# Reviewing a minibinder interface on an eCIS core domain-containing protein

A tryptophan, next to a phenylalanine on a loop, was the most distinctive residue of this site on the target, an eCIS core domain-containing protein from Pseudomonadota. A 79-residue minibinder faced the site with two helices. All structures were computed rather than measured, as was each verdict on whether a mutation strengthened, weakened or preserved binding.

Target sequence: MLQQGRPLSLAESQLYQPYFQFSTLQKVRIIEGHTPFWLSKSMCAVVLGHRIYFREHAYQFGTPQGVELLAHELTHVEQYLSGMTIFKYLWAARKGYRQNPYEVEAYAKGAAVRAQIGLA

Starting binder sequence: NYKDEPVPLTDAAFLKGMKKVGPFFAELEKLLRQIDYYEDAGDDKKALEVLKAAYKLSKENAKDFRDFHDMIIRAARNQ

In the starting model, binder helix 1 lay along the target's hydrophobic I86, F87, L90 and W91, with salt bridges to target K95 and R51 at either end. Helix 2 ran from target L2 across the aromatic pair, F37 and W38, to M43 and Y97. Each step was made from the best design so far, the current lead, and compared with it.

## Helix contacts at target I86 and Y97

Step 1 made E29W in helix 1, and with it the binder was predicted to bind worse. Binder E29 had rested against target T85 and I86 and hydrogen-bonded to the I86 backbone. The mutant could not be placed on the target with confidence, so its contacts were unknown. A bulky indole probably could not stand in for a carboxylate at that backbone site. The starting design remained the current lead.

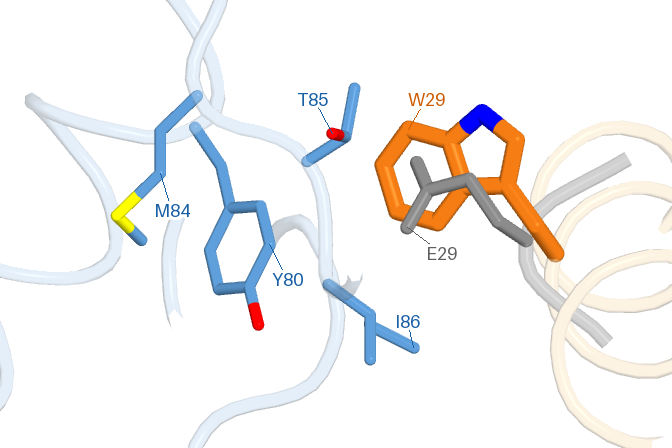
Binder E29W beside target Y80, M84, T85 and I86, with the old side chain in gray, the new one in orange and target residues in blue. Here and below, any dashes link polar atoms that lie close in one sampled model; some don't hold up in repeat predictions, and the text doesn't count them.

When introduced into helix 2 in step 2, I73P impaired predicted binding. The isoleucine had sat against target M43 and Y97, and the proline variant gave no reliable model of the complex. Proline lacks the amide hydrogen that a helix needs for its backbone hydrogen bonds, so distortion of the helix was a plausible cause. The mutation was dropped.

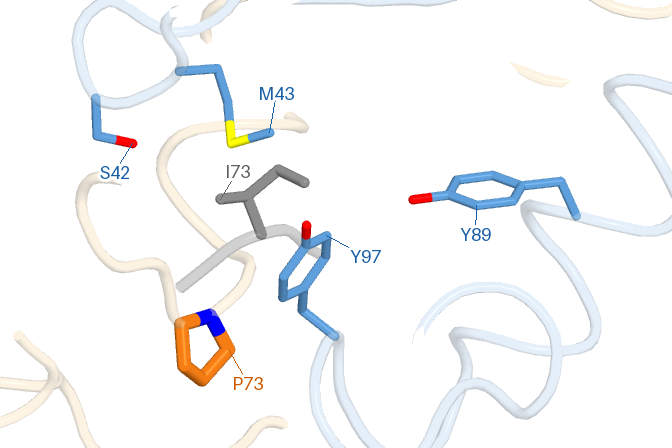
Binder I73P, laid onto the earlier design's pose, near target S42, M43, Y89 and Y97.

## The edges at target R98 and L2

Step 3, pairing I35V in helix 1 with A76D in the loop after helix 2, was a computed gain for binding. Binder residue 35 only grazed target R51, as either isoleucine or valine. Binder A76 had hardly reached target G96 and R98, whereas D76 lay against Y97 and R98 and hydrogen-bonded to their backbone. Binder E39 also gained a hydrogen bond to target Q4. The aspartate made the more visible difference, but neither mutation was tried alone, so neither could take the credit. Both entered the current lead.

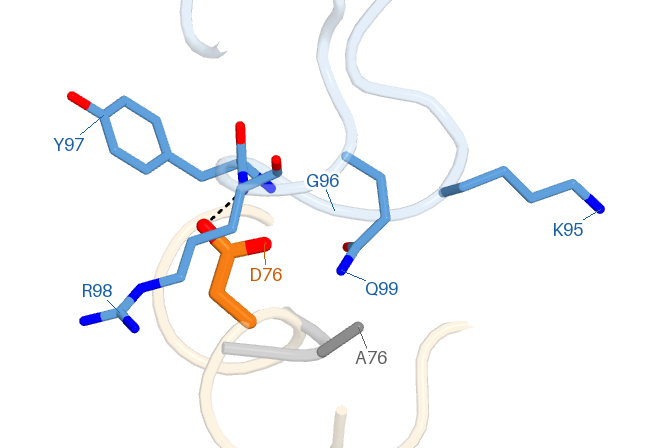
Binder A76D beside the target stretch from K95 to Q99.

Honestly, the L51R mutant of step 4 looked like an improvement in the predictions. This helix 2 position had touched target L2, and arginine kept that contact while adding a hydrogen bond to the L2 backbone. Its long aliphatic stem and polar tip probably suited a spot offering both a hydrophobic side chain and an accessible backbone. Elsewhere, binder L28 gained contact with target M1, and binder E39 lost its hydrogen bond to target Q4. L51R was carried forward.

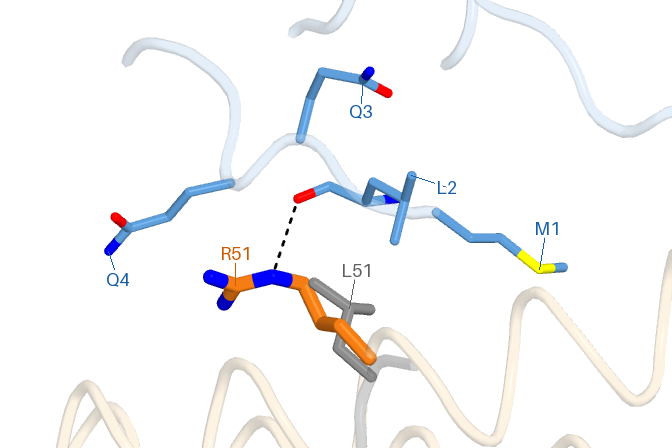
Binder L51R with target M1, L2, Q3 and Q4.

## Helix 2 along the target's F37 and W38 loop

With H69L made in step 5, the binder was expected to bind better. The histidine had hydrogen-bonded to the backbone of target S40. Leucine instead settled against target W38, and binder S58 gained a hydrogen bond to the same tryptophan. Nonpolar cover for the indole, together with a small polar partner, seemed to outweigh the lost bond. H69L joined the current lead.

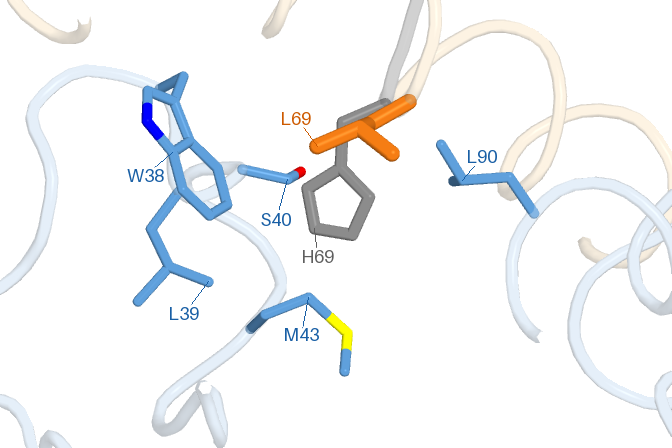
Binder H69L among target W38, L39, S40, M43 and L90.

Introduced in step 6, S58F severely impaired modelled binding. The serine had touched target M1 and hydrogen-bonded to W38. Phenylalanine spread across target M1, F37, W38 and L48 but could not make that bond. Contacts shifted far from the mutation: binder D11 and D40 gained salt bridges to target R94 and K27, while binder L9 and L32 lost their packing on target R94 and L48. The ring may have been too large to fit without displacing the binder. S58 stayed.

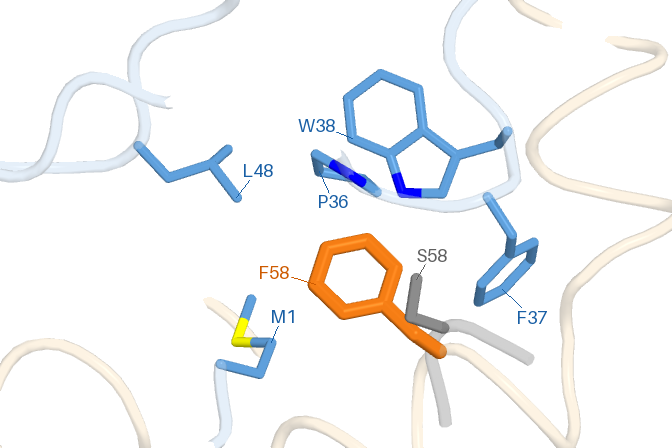
Binder S58F with target M1, P36, F37, W38 and L48.

A62F, in step 7, was a large predicted loss for binding. Alanine had lain against target F37. Phenylalanine reached both F37 and W38, but binder R66 lost its hydrogen bond to the F37 backbone. The helix probably approached the loop too closely here to accommodate a ring, and the alanine was retained.

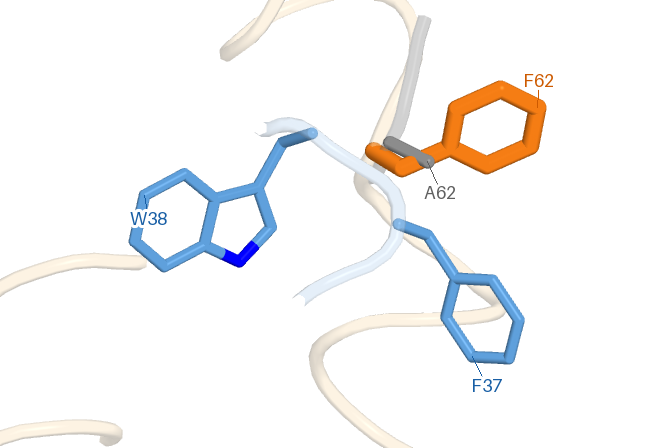
Binder A62F against target F37 and W38.

The Y55V mutant of step 8 looked like a wash in the calculations. Tyrosine had contacted target L2 and F37, and valine kept both and reached M1 as well. Among the accompanying shifts, binder M18 gained target W91, while binder A62 lost target F37. A smaller hydrophobic side chain appeared sufficient at position 55, but the current lead kept its tyrosine.

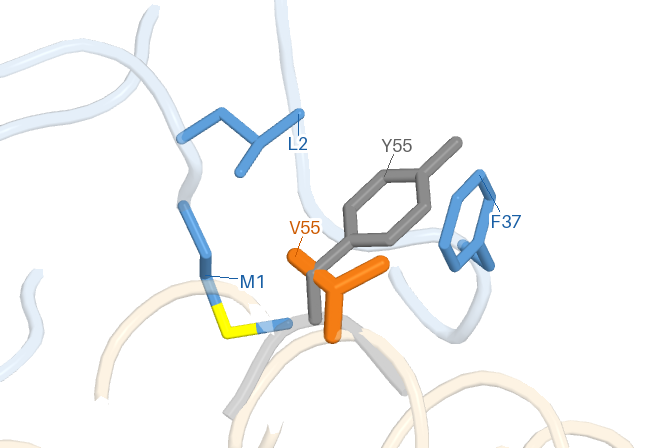
Binder Y55V near target M1, L2 and F37.

When F65Y and L69K were made together in step 9, the binder was predicted to bind worse. Binder Y65 kept the phenylalanine's contact with target W38 and added L90. Binder K69 gave up the leucine's hold on W38 and only brushed target S40, Y89 and L90. The hydrogen bond from binder S58 to W38 also disappeared. Losing nonpolar cover on the tryptophan was a reasonable explanation, although the step did not separate the mutations. Neither was kept.

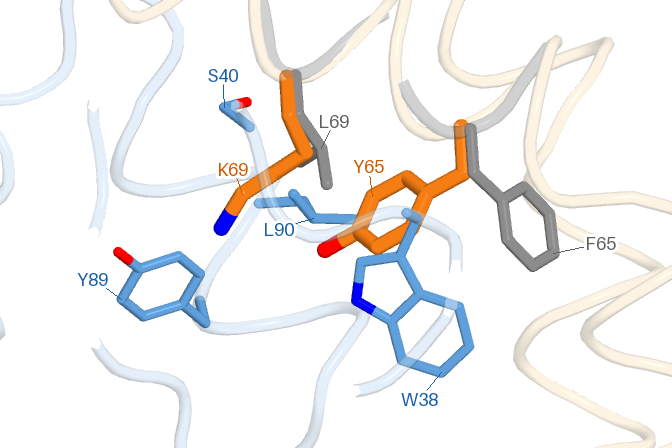
Binder F65Y and L69K with target W38, S40, Y89 and L90.

Placed in the binder in step 10, I73N had no appreciable effect on computed binding. Isoleucine had packed against target M43 and Y97, while asparagine made only glancing contact with these and S40. That packing therefore seemed dispensable, which supported the idea that proline had acted through the binder's backbone. The current lead was unchanged.

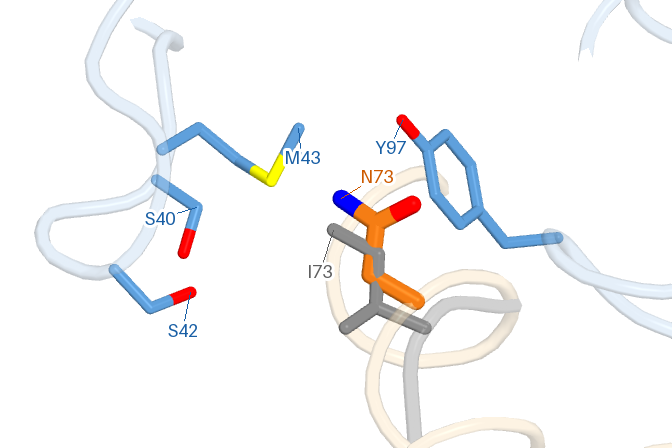
Binder I73N near target S40, S42, M43 and Y97.

Step 11, A62L, was a heavy loss for modelled binding. Like phenylalanine, leucine extended the alanine's contact from target F37 to W38. Binder D40 also gained a salt bridge to target K27, and binder R51 reached target Q4. Since an aromatic and an aliphatic replacement had both fared badly despite touching more of the target, size was the likely problem. A62 stayed.

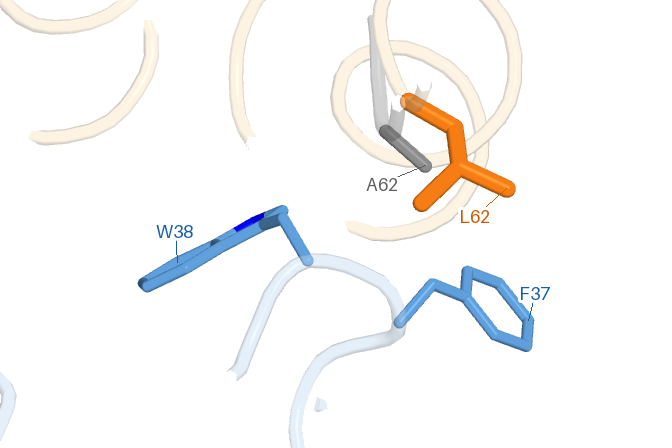
Binder A62L against target F37 and W38.

## The target's I86 and L90 patch and the polar rim

In step 12, the helix 1 mutant F25V looked like an improvement in predicted binding. Phenylalanine had contacted target W38, I86 and L90 in the current lead, and valine kept only I86 and L90. Binder L28 gained target I86 and binder Y55 gained target M1, although binder L9, L32 and E39 lost contacts and binder R51 came close to the like charge of target R51. Less bulk beside W38 may have let the helices seat better, but these mixed changes did not settle the cause. F25V was carried forward.

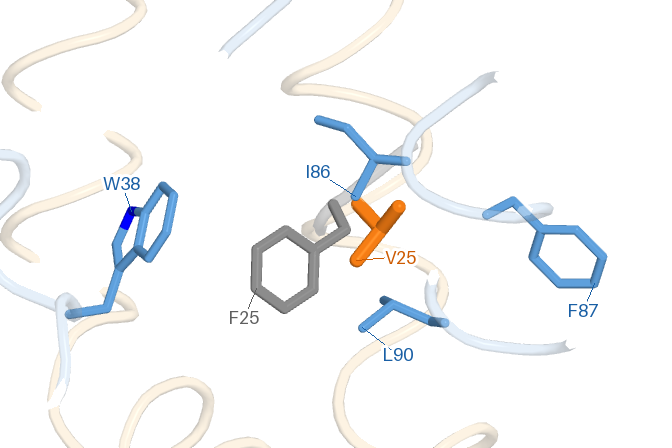
Binder F25V with target W38, I86, F87 and L90.

With D76E made in step 13, the binder was expected to bind about equally well. In the current lead, the loop aspartate formed a salt bridge with target R98. Glutamate preserved it, leaned on target Y97 and R98, and hydrogen-bonded to the R98 backbone. The added contacts brought no evident benefit, perhaps because this end of the binder was mobile. D76 was retained.

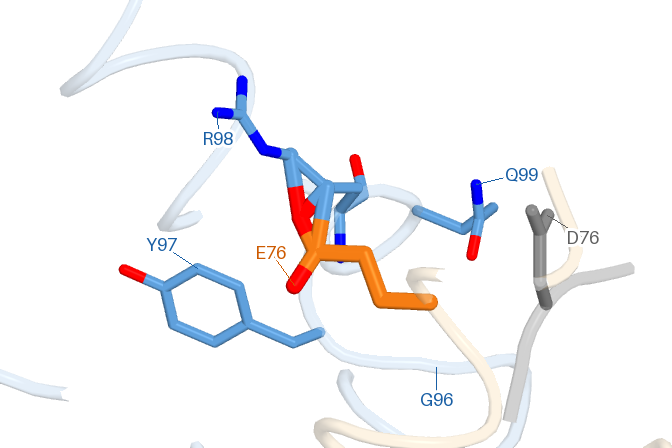
Binder D76E beside target G96, Y97, R98 and Q99.

When introduced into helix 1 in step 14, E39Q left predicted binding essentially unchanged. The glutamate's salt bridge to target R51 became a hydrogen bond from glutamine. A neutral polar partner apparently served that arginine about as well as a charged one. The current lead kept E39.

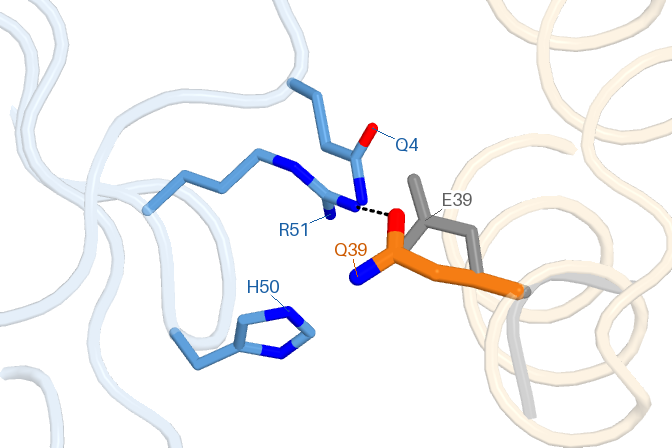
Binder E39Q near target Q4, H50 and R51.

The combination in step 15, V25N in helix 1 and R51I in helix 2, was a large computed loss for binding. Binder V25 had covered target I86 and L90, while binder R51 had lain along target M1, L2 and Q4 and bonded to the L2 backbone. No dependable arrangement of the complex emerged for the mutant. A polar amide on the hydrophobic patch, the removal of the arginine's hydrogen bond, or both could have been responsible. The pair was discarded.

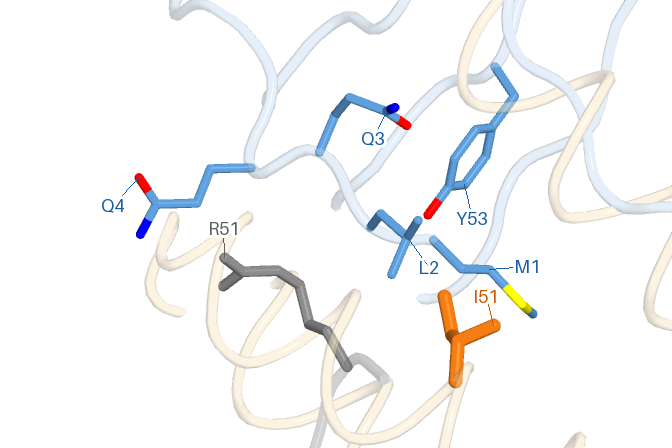
Binder R51I, laid onto the earlier design's pose, with target M1, L2, Q3, Q4 and Y53.

Honestly, the D76N mutant of step 16 looked like a wash for modelled binding. The salt bridge to target R98 vanished, leaving asparagine just within reach of R98 and Q99, and binder L9 regained contact with target R94. The negative charge at position 76 thus appeared unnecessary, a further reason for caution in interpreting step 3. The current lead stood.

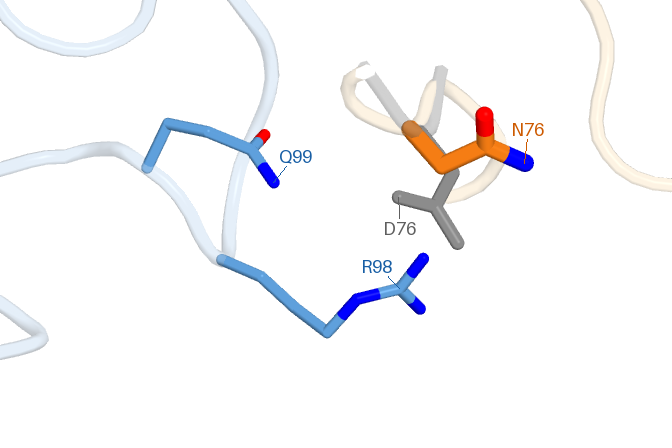
Binder D76N beside target R98 and Q99.

## The surroundings of target W38 and the binder's terminal loop

With S58Y made in helix 2 in step 17, the binder was predicted to bind far worse. Tyrosine exchanged the serine's hydrogen bond to target W38 for one to the F37 backbone, and extended its packing from target M1 to P36, F37 and W38. Although binder D36 and R66 gained contacts, binder R51 and K52 lost their packing on target L2, and binder Y55 lost target F37. As with phenylalanine, a large ring seemed to disturb the surrounding fit, and a hydroxyl did not compensate. S58 was kept.

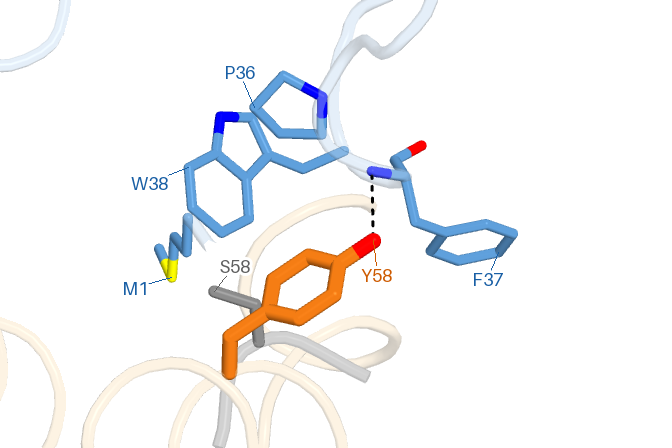
Binder S58Y with target M1, P36, F37 and W38.

Introduced together in step 18, F65Y in helix 2 and D76F in the loop had little net effect on predicted binding. Binder Y65 contacted target W38 and L90, as F65 had. Binder F76 lost the salt bridge to target R98 and merely skimmed K95. Binder R51 lost its packing on target L2, and binder S58 its hydrogen bond to W38. Unless the mutations offset each other, this pointed to L69K as the likelier liability in step 9, and suggested that the serine's small size mattered more than its bond. Neither mutation was adopted.

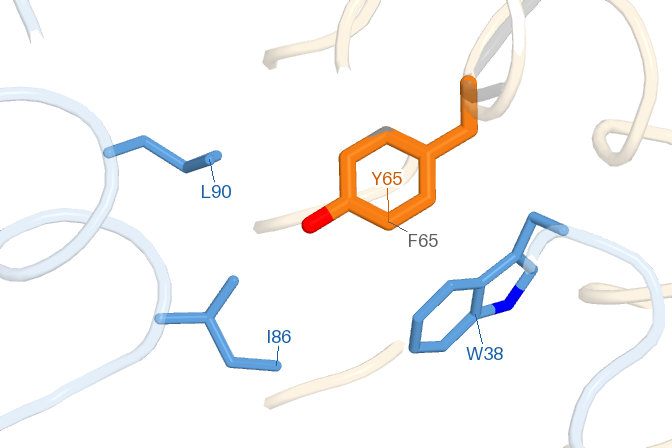
Binder F65Y near target W38, I86 and L90.

## The whole interface

The best design overall was the one from step 12, carrying F25V, I35V, L51R, H69L and A76D. It was predicted to bind far better than the start, and its interface was modelled with confidence.

Final binder sequence: NYKDEPVPLTDAAFLKGMKKVGPFVAELEKLLRQVDYYEDAGDDKKALEVRKAAYKLSKENAKDFRDFLDMIIRADRNQ

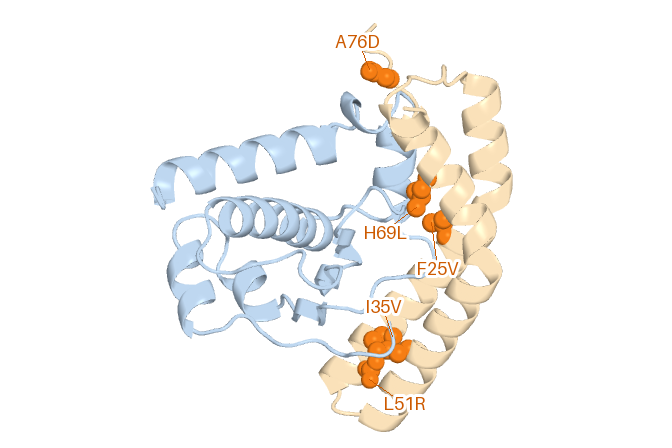
The whole final complex, with the target in pale blue, the binder in pale orange and the side chains that differ from the start as orange spheres.

The predictions favored a binder that covered target F37 and W38 without crowding them. That meant small side chains at binder positions 58 and 62, leucine at 69 and an aromatic ring retained at 65. Against target I86 and L90, they preferred valine to phenylalanine at binder position 25, and a backbone-bonding glutamate to tryptophan at 29. Beside target L2, they favored arginine at binder position 51, which could both pack and hydrogen-bond. Binder F14, M18 and F68 also covered the target's hydrophobic helix, though none was varied.

Other binder positions were more forgiving: valine at 55, glutamine at 39, asparagine at 73 and glutamate or asparagine at 76 all preserved predicted binding. The predictions argued against proline at 73 and, less certainly because the mutations came in pairs, against lysine at 69 and asparagine at 25 combined with isoleucine at 51. Their most consistent warning was against bulk at binder positions 58 and 62, where every larger side chain tried touched more of the target and was predicted to bind far worse.